# A nanobody against a DUF1493 family protein from Bacteroidaceae

Target sequence: MKVQINRDLIRLIEEYAGSLDAFSDIENISLYHDLSIYGDNADELLSKYSSLFNVSMNEFHFNDYFPEEGDEISGFIKGLFKGKEKKYKPLTIEGLRQGIINKKLN

Starting nanobody, numbered sequentially like the target: QVQLQESGGGLVQAGGSLRLSCAASGRTIKFKLEGWYRQAPGKERELVATIADDGDTYYADSVRGRFTIARDNAKNTVYLQMNSLNPEDTAVYYCNAIYRDSRTGRYQEYWGQGTQVTVSS

All structures and changes in binding described here were computed, and none was measured.

## CDR1 and CDR3 along the target's helix and loop

The first mutant, Leu33Ile/Gly105Gln, was predicted to bind more weakly than the starting nanobody, which remained the incumbent. In CDR1, Leu33 had rested against the target's helical Ser47 and Lys48, while Gly105 in CDR3 had formed a backbone hydrogen bond with target Phe62. The mutant could not be placed reliably. Isoleucine branches closer to the backbone than leucine, and glutamine lacks glycine's freedom to bend, so either could have disturbed the fit.

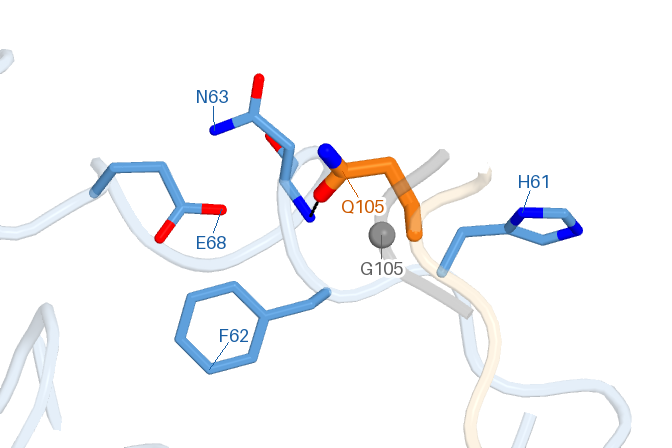
Gly105Gln near target His61, Phe62, Asn63 and Glu68, with the old side chain gray, the new one orange and target residues blue. Throughout, dashed lines are the polar contacts of just the one model drawn; the text counts only contacts that most of the models share.

Lys32Leu was computed to be strongly unfavorable for binding. The CDR1 lysine had lain against target Asp43 and Glu44, and with leucine there, no dependable complex emerged. Removing a positive charge beside these acidic residues may have been costly in this background.

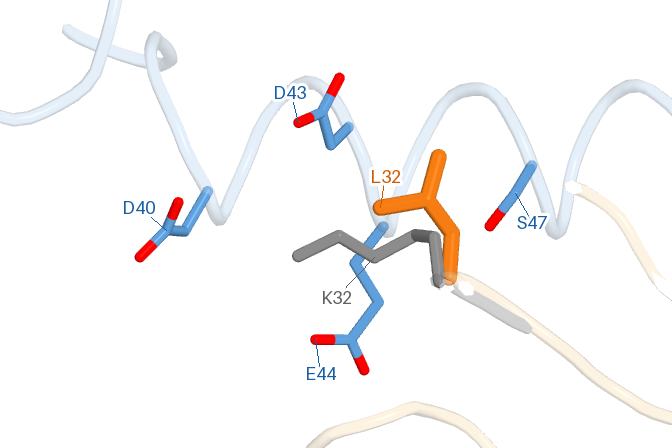
Lys32Leu beside target Asp40, Asp43, Glu44 and Ser47.

With Leu33Val/Ser102Thr, engagement with the target likely intensified, and this mutant became the incumbent. Val33 kept the contacts with target Ser47 and Lys48, while Thr102 in CDR3, like the serine, only grazed target Asn63 and Glu68.

The differences lay nearby. Binder Asp54 gained a salt bridge to target Lys48, binder Ile98 reached target Ser51, and binder Asp56 drew away from the like charge of target Glu44. In exchange, binder Lys32 left target Glu44 and binder Leu47 left target Ser51. The shorter valine may have let the helix settle differently, although the two replacements were not separated.

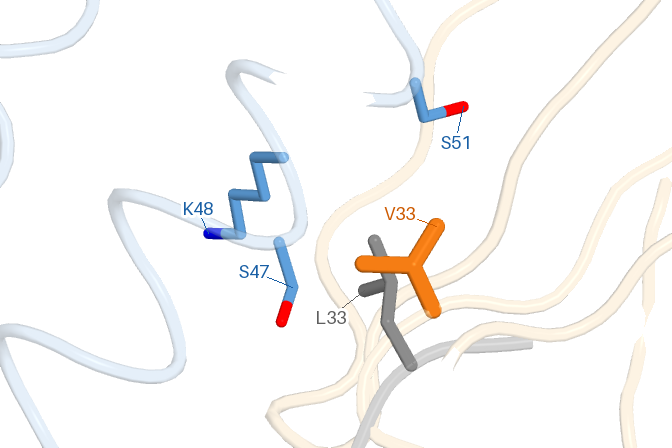
Leu33Val against target Ser47, Lys48 and Ser51.

Set against this incumbent, Arg100His/Thr102Ser was predicted to bind far more weakly. Arg100 in CDR3 had leaned on target Asp43 and Phe62 and made salt bridges with target Asp43 and Glu68. The mutant had no trustworthy placement. Histidine is shorter and mostly uncharged, making it a likelier cause than the return of a peripheral serine, but this pair alone could not establish that.

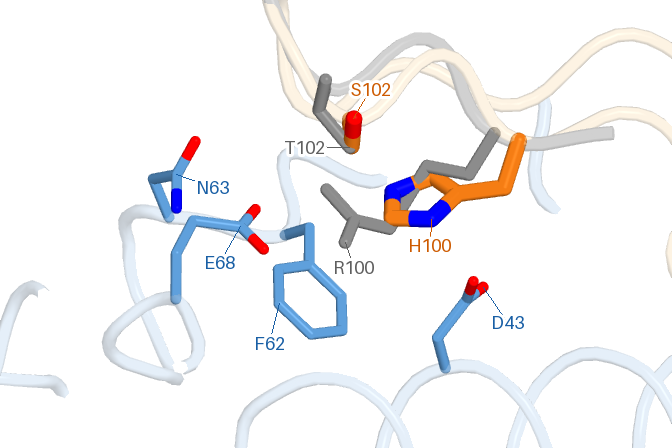
Arg100His/Thr102Ser near target Asp43, Phe62, Asn63 and Glu68.

Lys32Leu, now on the Val33/Thr102 background, was unfavorable in the prediction. Here the lysine had formed a salt bridge with target Asp43. Leucine touched target Asp43 and Ser47 but could not pair with a charge. The binder also lost a hydrogen bond from framework Tyr37 to target Ser51, along with Ile98's contact with that serine. The added nonpolar contact apparently did not repay these losses.

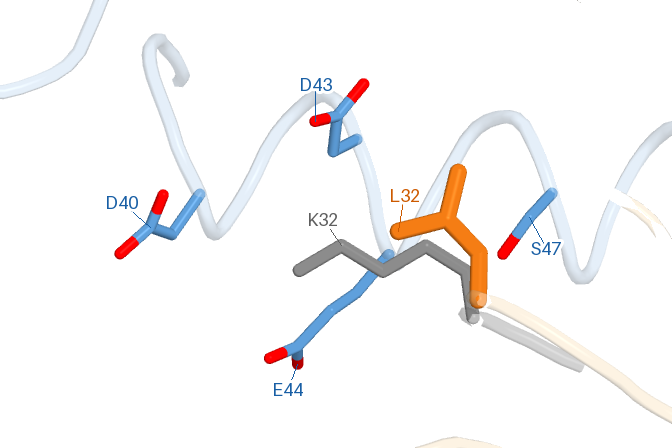
Lys32Leu alongside target Asp40, Asp43, Glu44 and Ser47.

The Tyr107Leu mutant's hold on the target likely faded sharply. Tyr107 in CDR3 had set its ring against the target's loop residues Met57, Phe60 and Phe62, with its hydroxyl hydrogen bonded to target Asp43. With leucine, the binding position became uncertain. Being hydrophobic was apparently not enough, perhaps because leucine lacks the reach and broad, flat face of a ring.

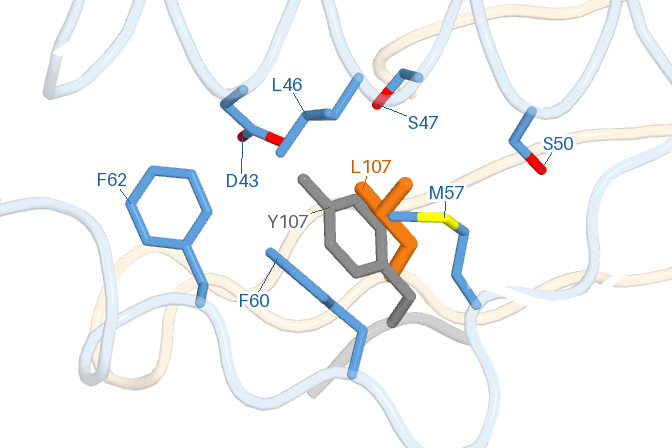
Tyr107Leu, laid onto the earlier design's pose, among target Asp43, Leu46, Ser47, Met57, Phe60 and Phe62.

## The helix face and its surroundings

Compared with the incumbent, Val33Ile/Ala52Lys was expected to bind much more weakly. Val33 had sat against target Ser47 and Lys48, and Ala52 in CDR2 had just brushed that same lysine. No reliable arrangement was found for the mutant. A long, positive side chain at binder position 52 could both crowd and repel target Lys48. Isoleucine had now appeared at position 33 in two weaker mutants, but never alone, so its share remained unknown.

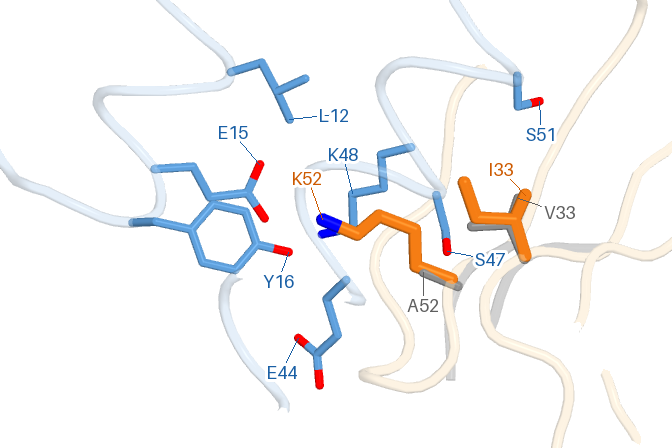
Val33Ile/Ala52Lys, laid onto the earlier design's pose, near target Glu15, Tyr16, Glu44, Ser47, Lys48 and Ser51.

Val33Leu/Thr102Pro was modelled as unfavorable. Leu33 still touched target Ser47 and Lys48, while Pro102 kept only a faint contact with target Asn63. The earlier rearrangement ran backward: binder Asp54 lost its salt bridge to target Lys48, binder Ile98 left target Ser51, and binder Asp56 again approached target Glu44. The starting design's contacts from Lys32 and Leu47 also returned. This pattern suggested that side-chain size at position 33 governed how the helix sat, though proline may have carried its own cost.

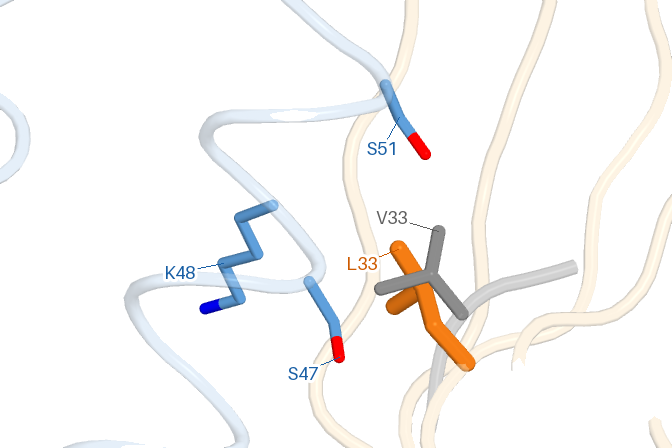
Val33Leu against target Ser47, Lys48 and Ser51.

For Tyr58Ser/Tyr107Ser, engagement likely fell steeply. Tyr58 in CDR2 had covered target Leu52, and Tyr107 had lain against target Met57, Phe60 and Phe62 while bonding to Asp43. The mutant could not be docked with confidence. Serine keeps a hydroxyl but offers little nonpolar surface, so both hydrophobic contacts were presumably lost. The importance of Tyr58 by itself was left open.

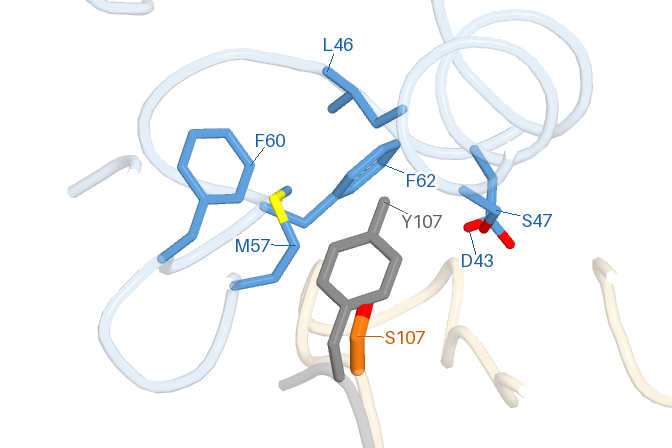
Tyr107Ser, laid onto the earlier design's pose, near target Asp43, Leu46, Ser47, Met57, Phe60 and Phe62.

Lys32Pro was predicted to bind less tightly than the incumbent. Proline touched target Ser47 but gave up the lysine's packing and salt bridge with target Asp43, and binder Ile98 slipped off target Ser51. Binder Asp53 moved away from the like charge of target Glu44, but that relief apparently fell short. As with leucine on this background, losing the charge pair was a plausible cost.

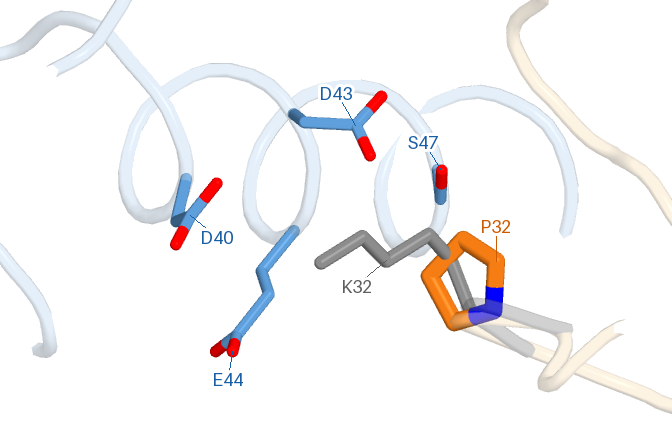
Lys32Pro beside target Asp40, Asp43, Glu44 and Ser47.

Asp54Leu came out strongly unfavorable in the prediction. This CDR2 aspartate had lain near the target's acidic Glu15 and Glu44, but it had also formed a salt bridge with target Lys48. Leucine removed repulsion and attraction together and scarcely reached target Glu44. Binder Asp56 shifted toward that glutamate, while binder Tyr37 lost a hydrogen bond to target Ser51 and Ile98 lost contact with it. The salt bridge seemed to be worth more than the nearby like charges cost.

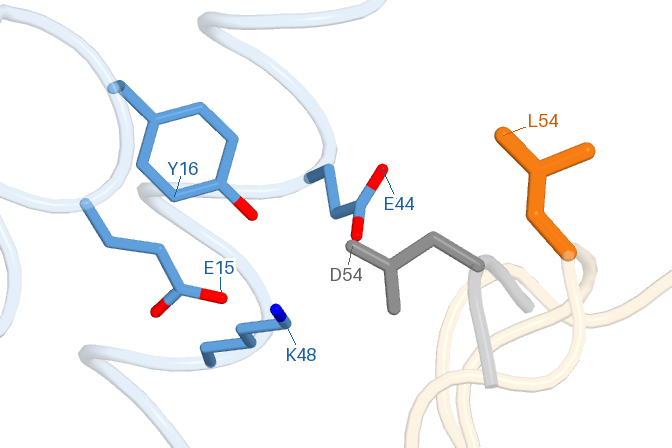
Asp54Leu among target Glu15, Tyr16, Glu44 and Lys48.

## The acidic and aromatic patches

The Arg100Ser mutant's engagement likely weakened greatly. Serine could neither span the distance to target Asp43 and Glu68 nor offer them a positive charge, and it had little surface to lay against target Phe62. The model found no convincing complex. Because this replacement came alone, it supported the earlier suspicion that Arg100 was an anchor.

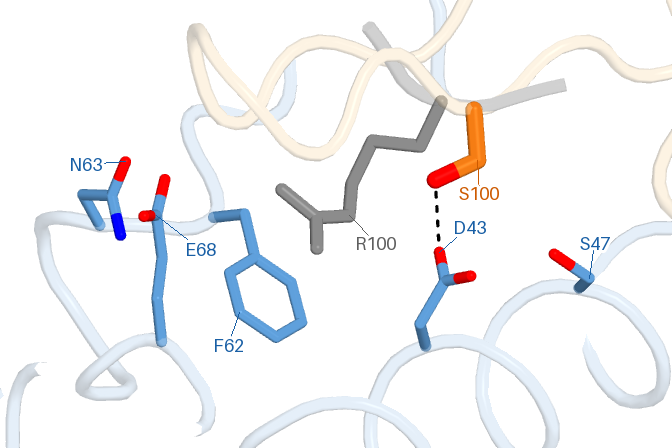
Arg100Ser near target Asp43, Ser47, Phe62, Asn63 and Glu68.

Against the incumbent, Val33Phe/Ile98Leu was computed to bind more weakly. Phe33 kept target Ser47 but traded Lys48 for Ser51. Leu98 in CDR3 also kept target Ser47, but traded Ser50 and Ser51 for Met57. Binder Glu109 gained contacts with target Asn58 and the Met57 backbone, while binder Tyr37 reached target Asn54 and lost a hydrogen bond to Ser51. The bulky ring may have displaced the helix, though neither replacement was isolated. New contacts did not add up to a better predicted fit.

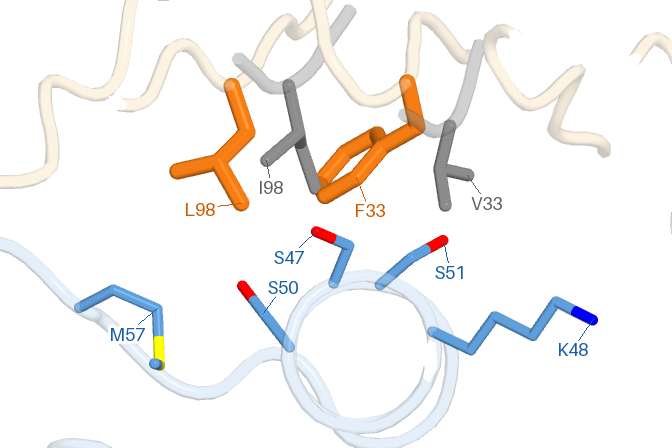
Val33Phe/Ile98Leu near target Ser47, Lys48, Ser50, Ser51 and Met57.

Asp53Ser/Tyr107Phe was predicted to be favorable, and it became the incumbent. In CDR2, Asp53 had sat near the like charge of target Glu44 without a compensating salt bridge, whereas Ser53 made no lasting contact. Phe107 gave up the hydrogen bond to target Asp43, kept target Met57, Phe60 and Phe62, and added Leu46. Less repulsion and better nonpolar packing were both plausible explanations, and the pair could not distinguish them.

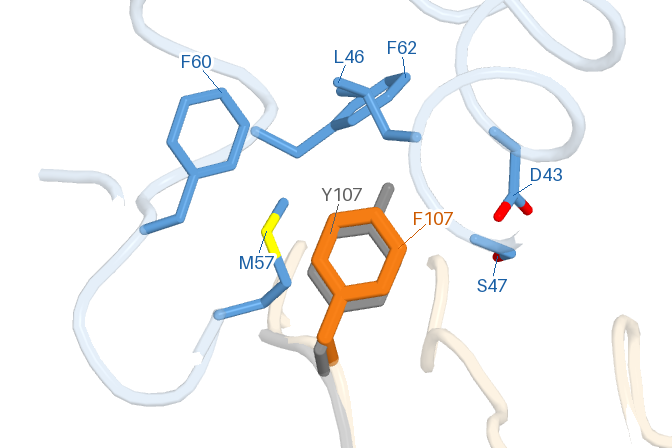
Tyr107Phe among target Asp43, Leu46, Ser47, Met57, Phe60 and Phe62.

With Lys32Leu on this Ser53/Phe107 background, engagement likely strengthened, and the replacement was carried forward. Here the lysine had touched target Asp43 and Ser47 without a salt bridge, so leucine could keep those contacts without breaking a charge pair. Binder Asp56 gained packing against target Lys48, although binder Tyr37 lost its hydrogen bonds to target Ser51 and Ile98 lost contact with it.

The same replacement had twice weakened predicted binding. The salt bridge could not be the whole explanation, since the starting design had also lacked it. The contacts did not fully account for the reversal, which showed how much a replacement could depend on its background.

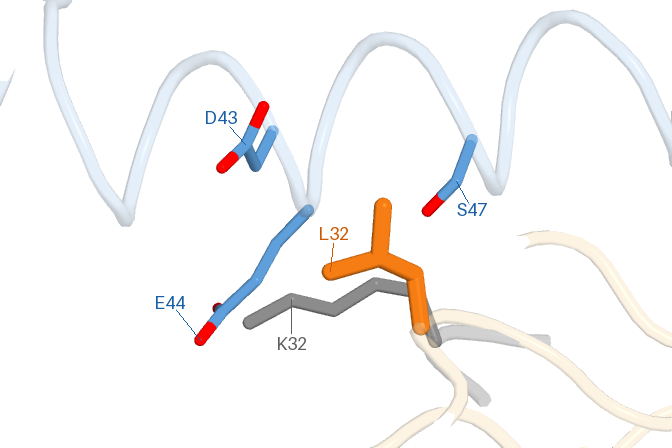
Lys32Leu against target Asp43, Glu44 and Ser47.

Ser53Lys/Phe107Tyr was predicted to bind far more weakly than the new incumbent. Ser53 had only skimmed target Glu44, and Lys53 found no stable partner despite its complementary charge. Tyr107 regained the hydrogen bond to target Asp43 and kept the phenylalanine's hydrophobic neighbors. Meanwhile, binder Val33 lost target Lys48 and binder Thr102 lost target Glu68. These modest shifts did not readily explain so large a drop, and neither replacement could be singled out.

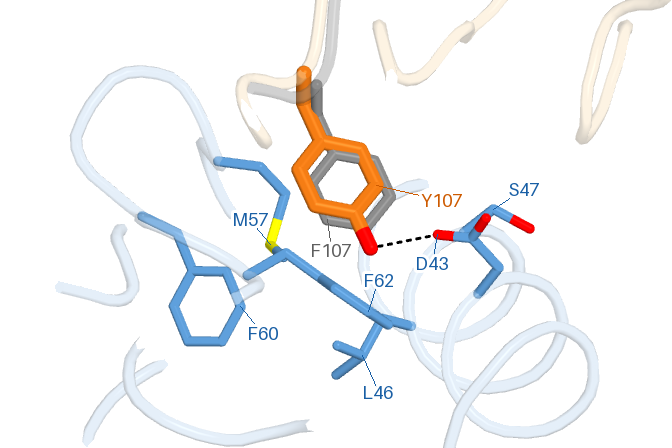
Phe107Tyr among target Asp43, Leu46, Ser47, Met57, Phe60 and Phe62.

## The CDR3 loop

Thr104Asn had essentially no computed effect, and the incumbent kept its threonine. Neither side chain made steady contact with the target, so exchanging one small polar residue for another presumably left the interface undisturbed.

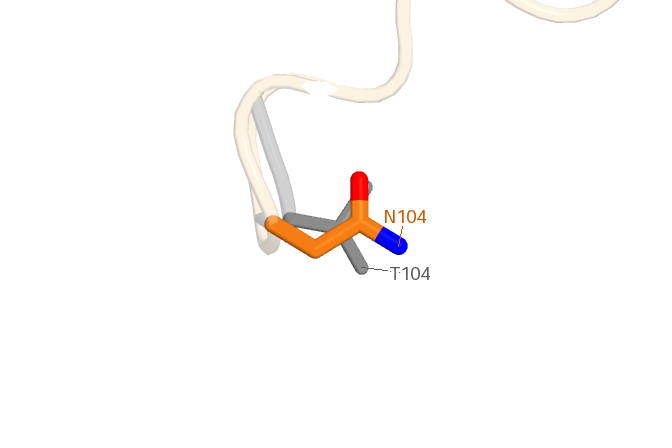
Thr104Asn, with no target residue close enough to be drawn.

The Arg100Tyr mutant's engagement likely dropped sharply. The salt bridges to target Asp43 and Glu68 disappeared, and the nanobody took up a different pose in which Tyr100 had no persistent target contact. A large ring did not even preserve the contact with target Phe62. Together with the histidine and serine mutants, this pointed to a need for both length and positive charge.

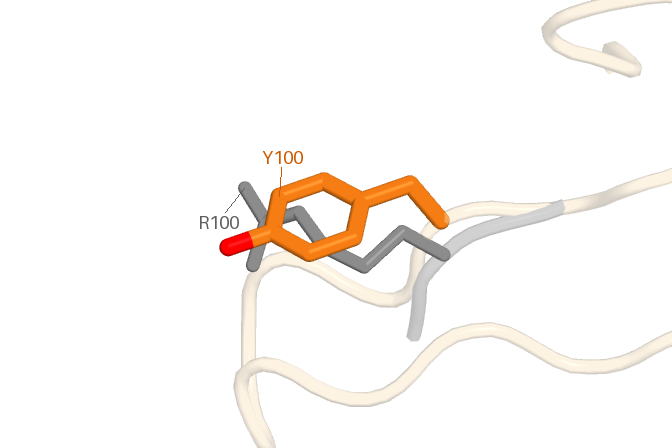
Arg100Tyr, with the old binder laid onto the new pose and no target residue close enough to be drawn.

Phe107Ile was expected to bind much more weakly than the incumbent. Phenylalanine had nestled among target Leu46, Met57, Phe60 and Phe62, whereas the isoleucine mutant had no well-defined binding position. As with leucine, a branched aliphatic side chain seemed unable to stand in for an aromatic ring.

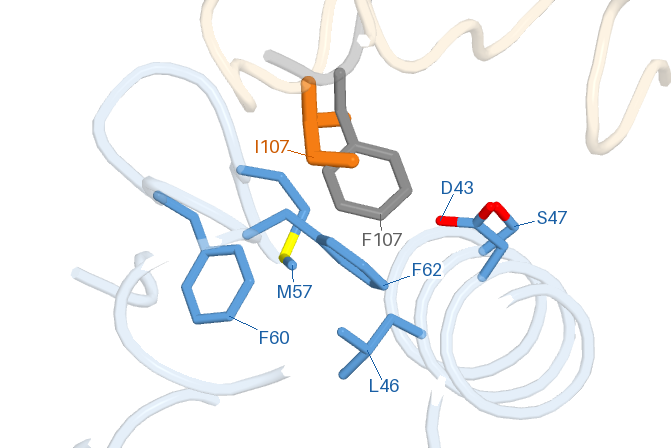
Phe107Ile among target Asp43, Leu46, Ser47, Met57, Phe60 and Phe62.

## What the target wants from a binder

The best design carried Lys32Leu/Leu33Val/Asp53Ser/Ser102Thr/Tyr107Phe. It was predicted to bind far better than the starting nanobody, with a confidently modelled interface.

Its sequence: QVQLQESGGGLVQAGGSLRLSCAASGRTIKFLVEGWYRQAPGKERELVATIASDGDTYYADSVRGRFTIARDNAKNTVYLQMNSLNPEDTAVYYCNAIYRDTRTGRFQEYWGQGTQVTVSS

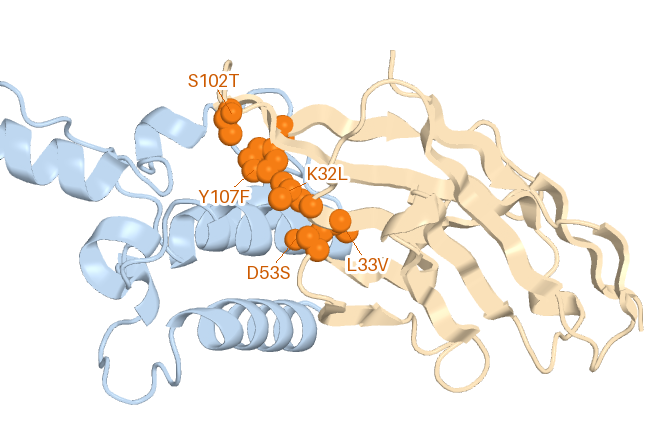
The whole final complex, with the target pale blue, the binder pale orange and side chains that differ from the start as orange spheres.

Above all, the predictions favored two CDR3 anchors: arginine at position 100, bridging target Asp43 and Glu68, and an aromatic ring at 107 against target Leu46, Met57, Phe60 and Phe62. The best design used phenylalanine, so the tyrosine hydroxyl appeared dispensable. Binder Gly105 and Arg106 added hydrogen bonds to the backbone of the target's loop, though neither was tested alone.

Along the helix, the predictions favored a compact valine at binder position 33 against target Ser47 and Lys48, and an aspartate at 54 paired with that lysine. Binder Asp56 also paired with target Lys48, while binder Leu47 and Tyr58 covered target Leu52. Neutral serine at 53 and threonine at 102 were each gained as part of a pair. Leucine at 32 was favored only once Ser53 and Phe107 were present.

The predictions argued against replacing Arg100, removing the ring at 107 or making Asp54 hydrophobic. Less directly, they also discouraged larger side chains at binder position 33 and lysine at 52 or 53.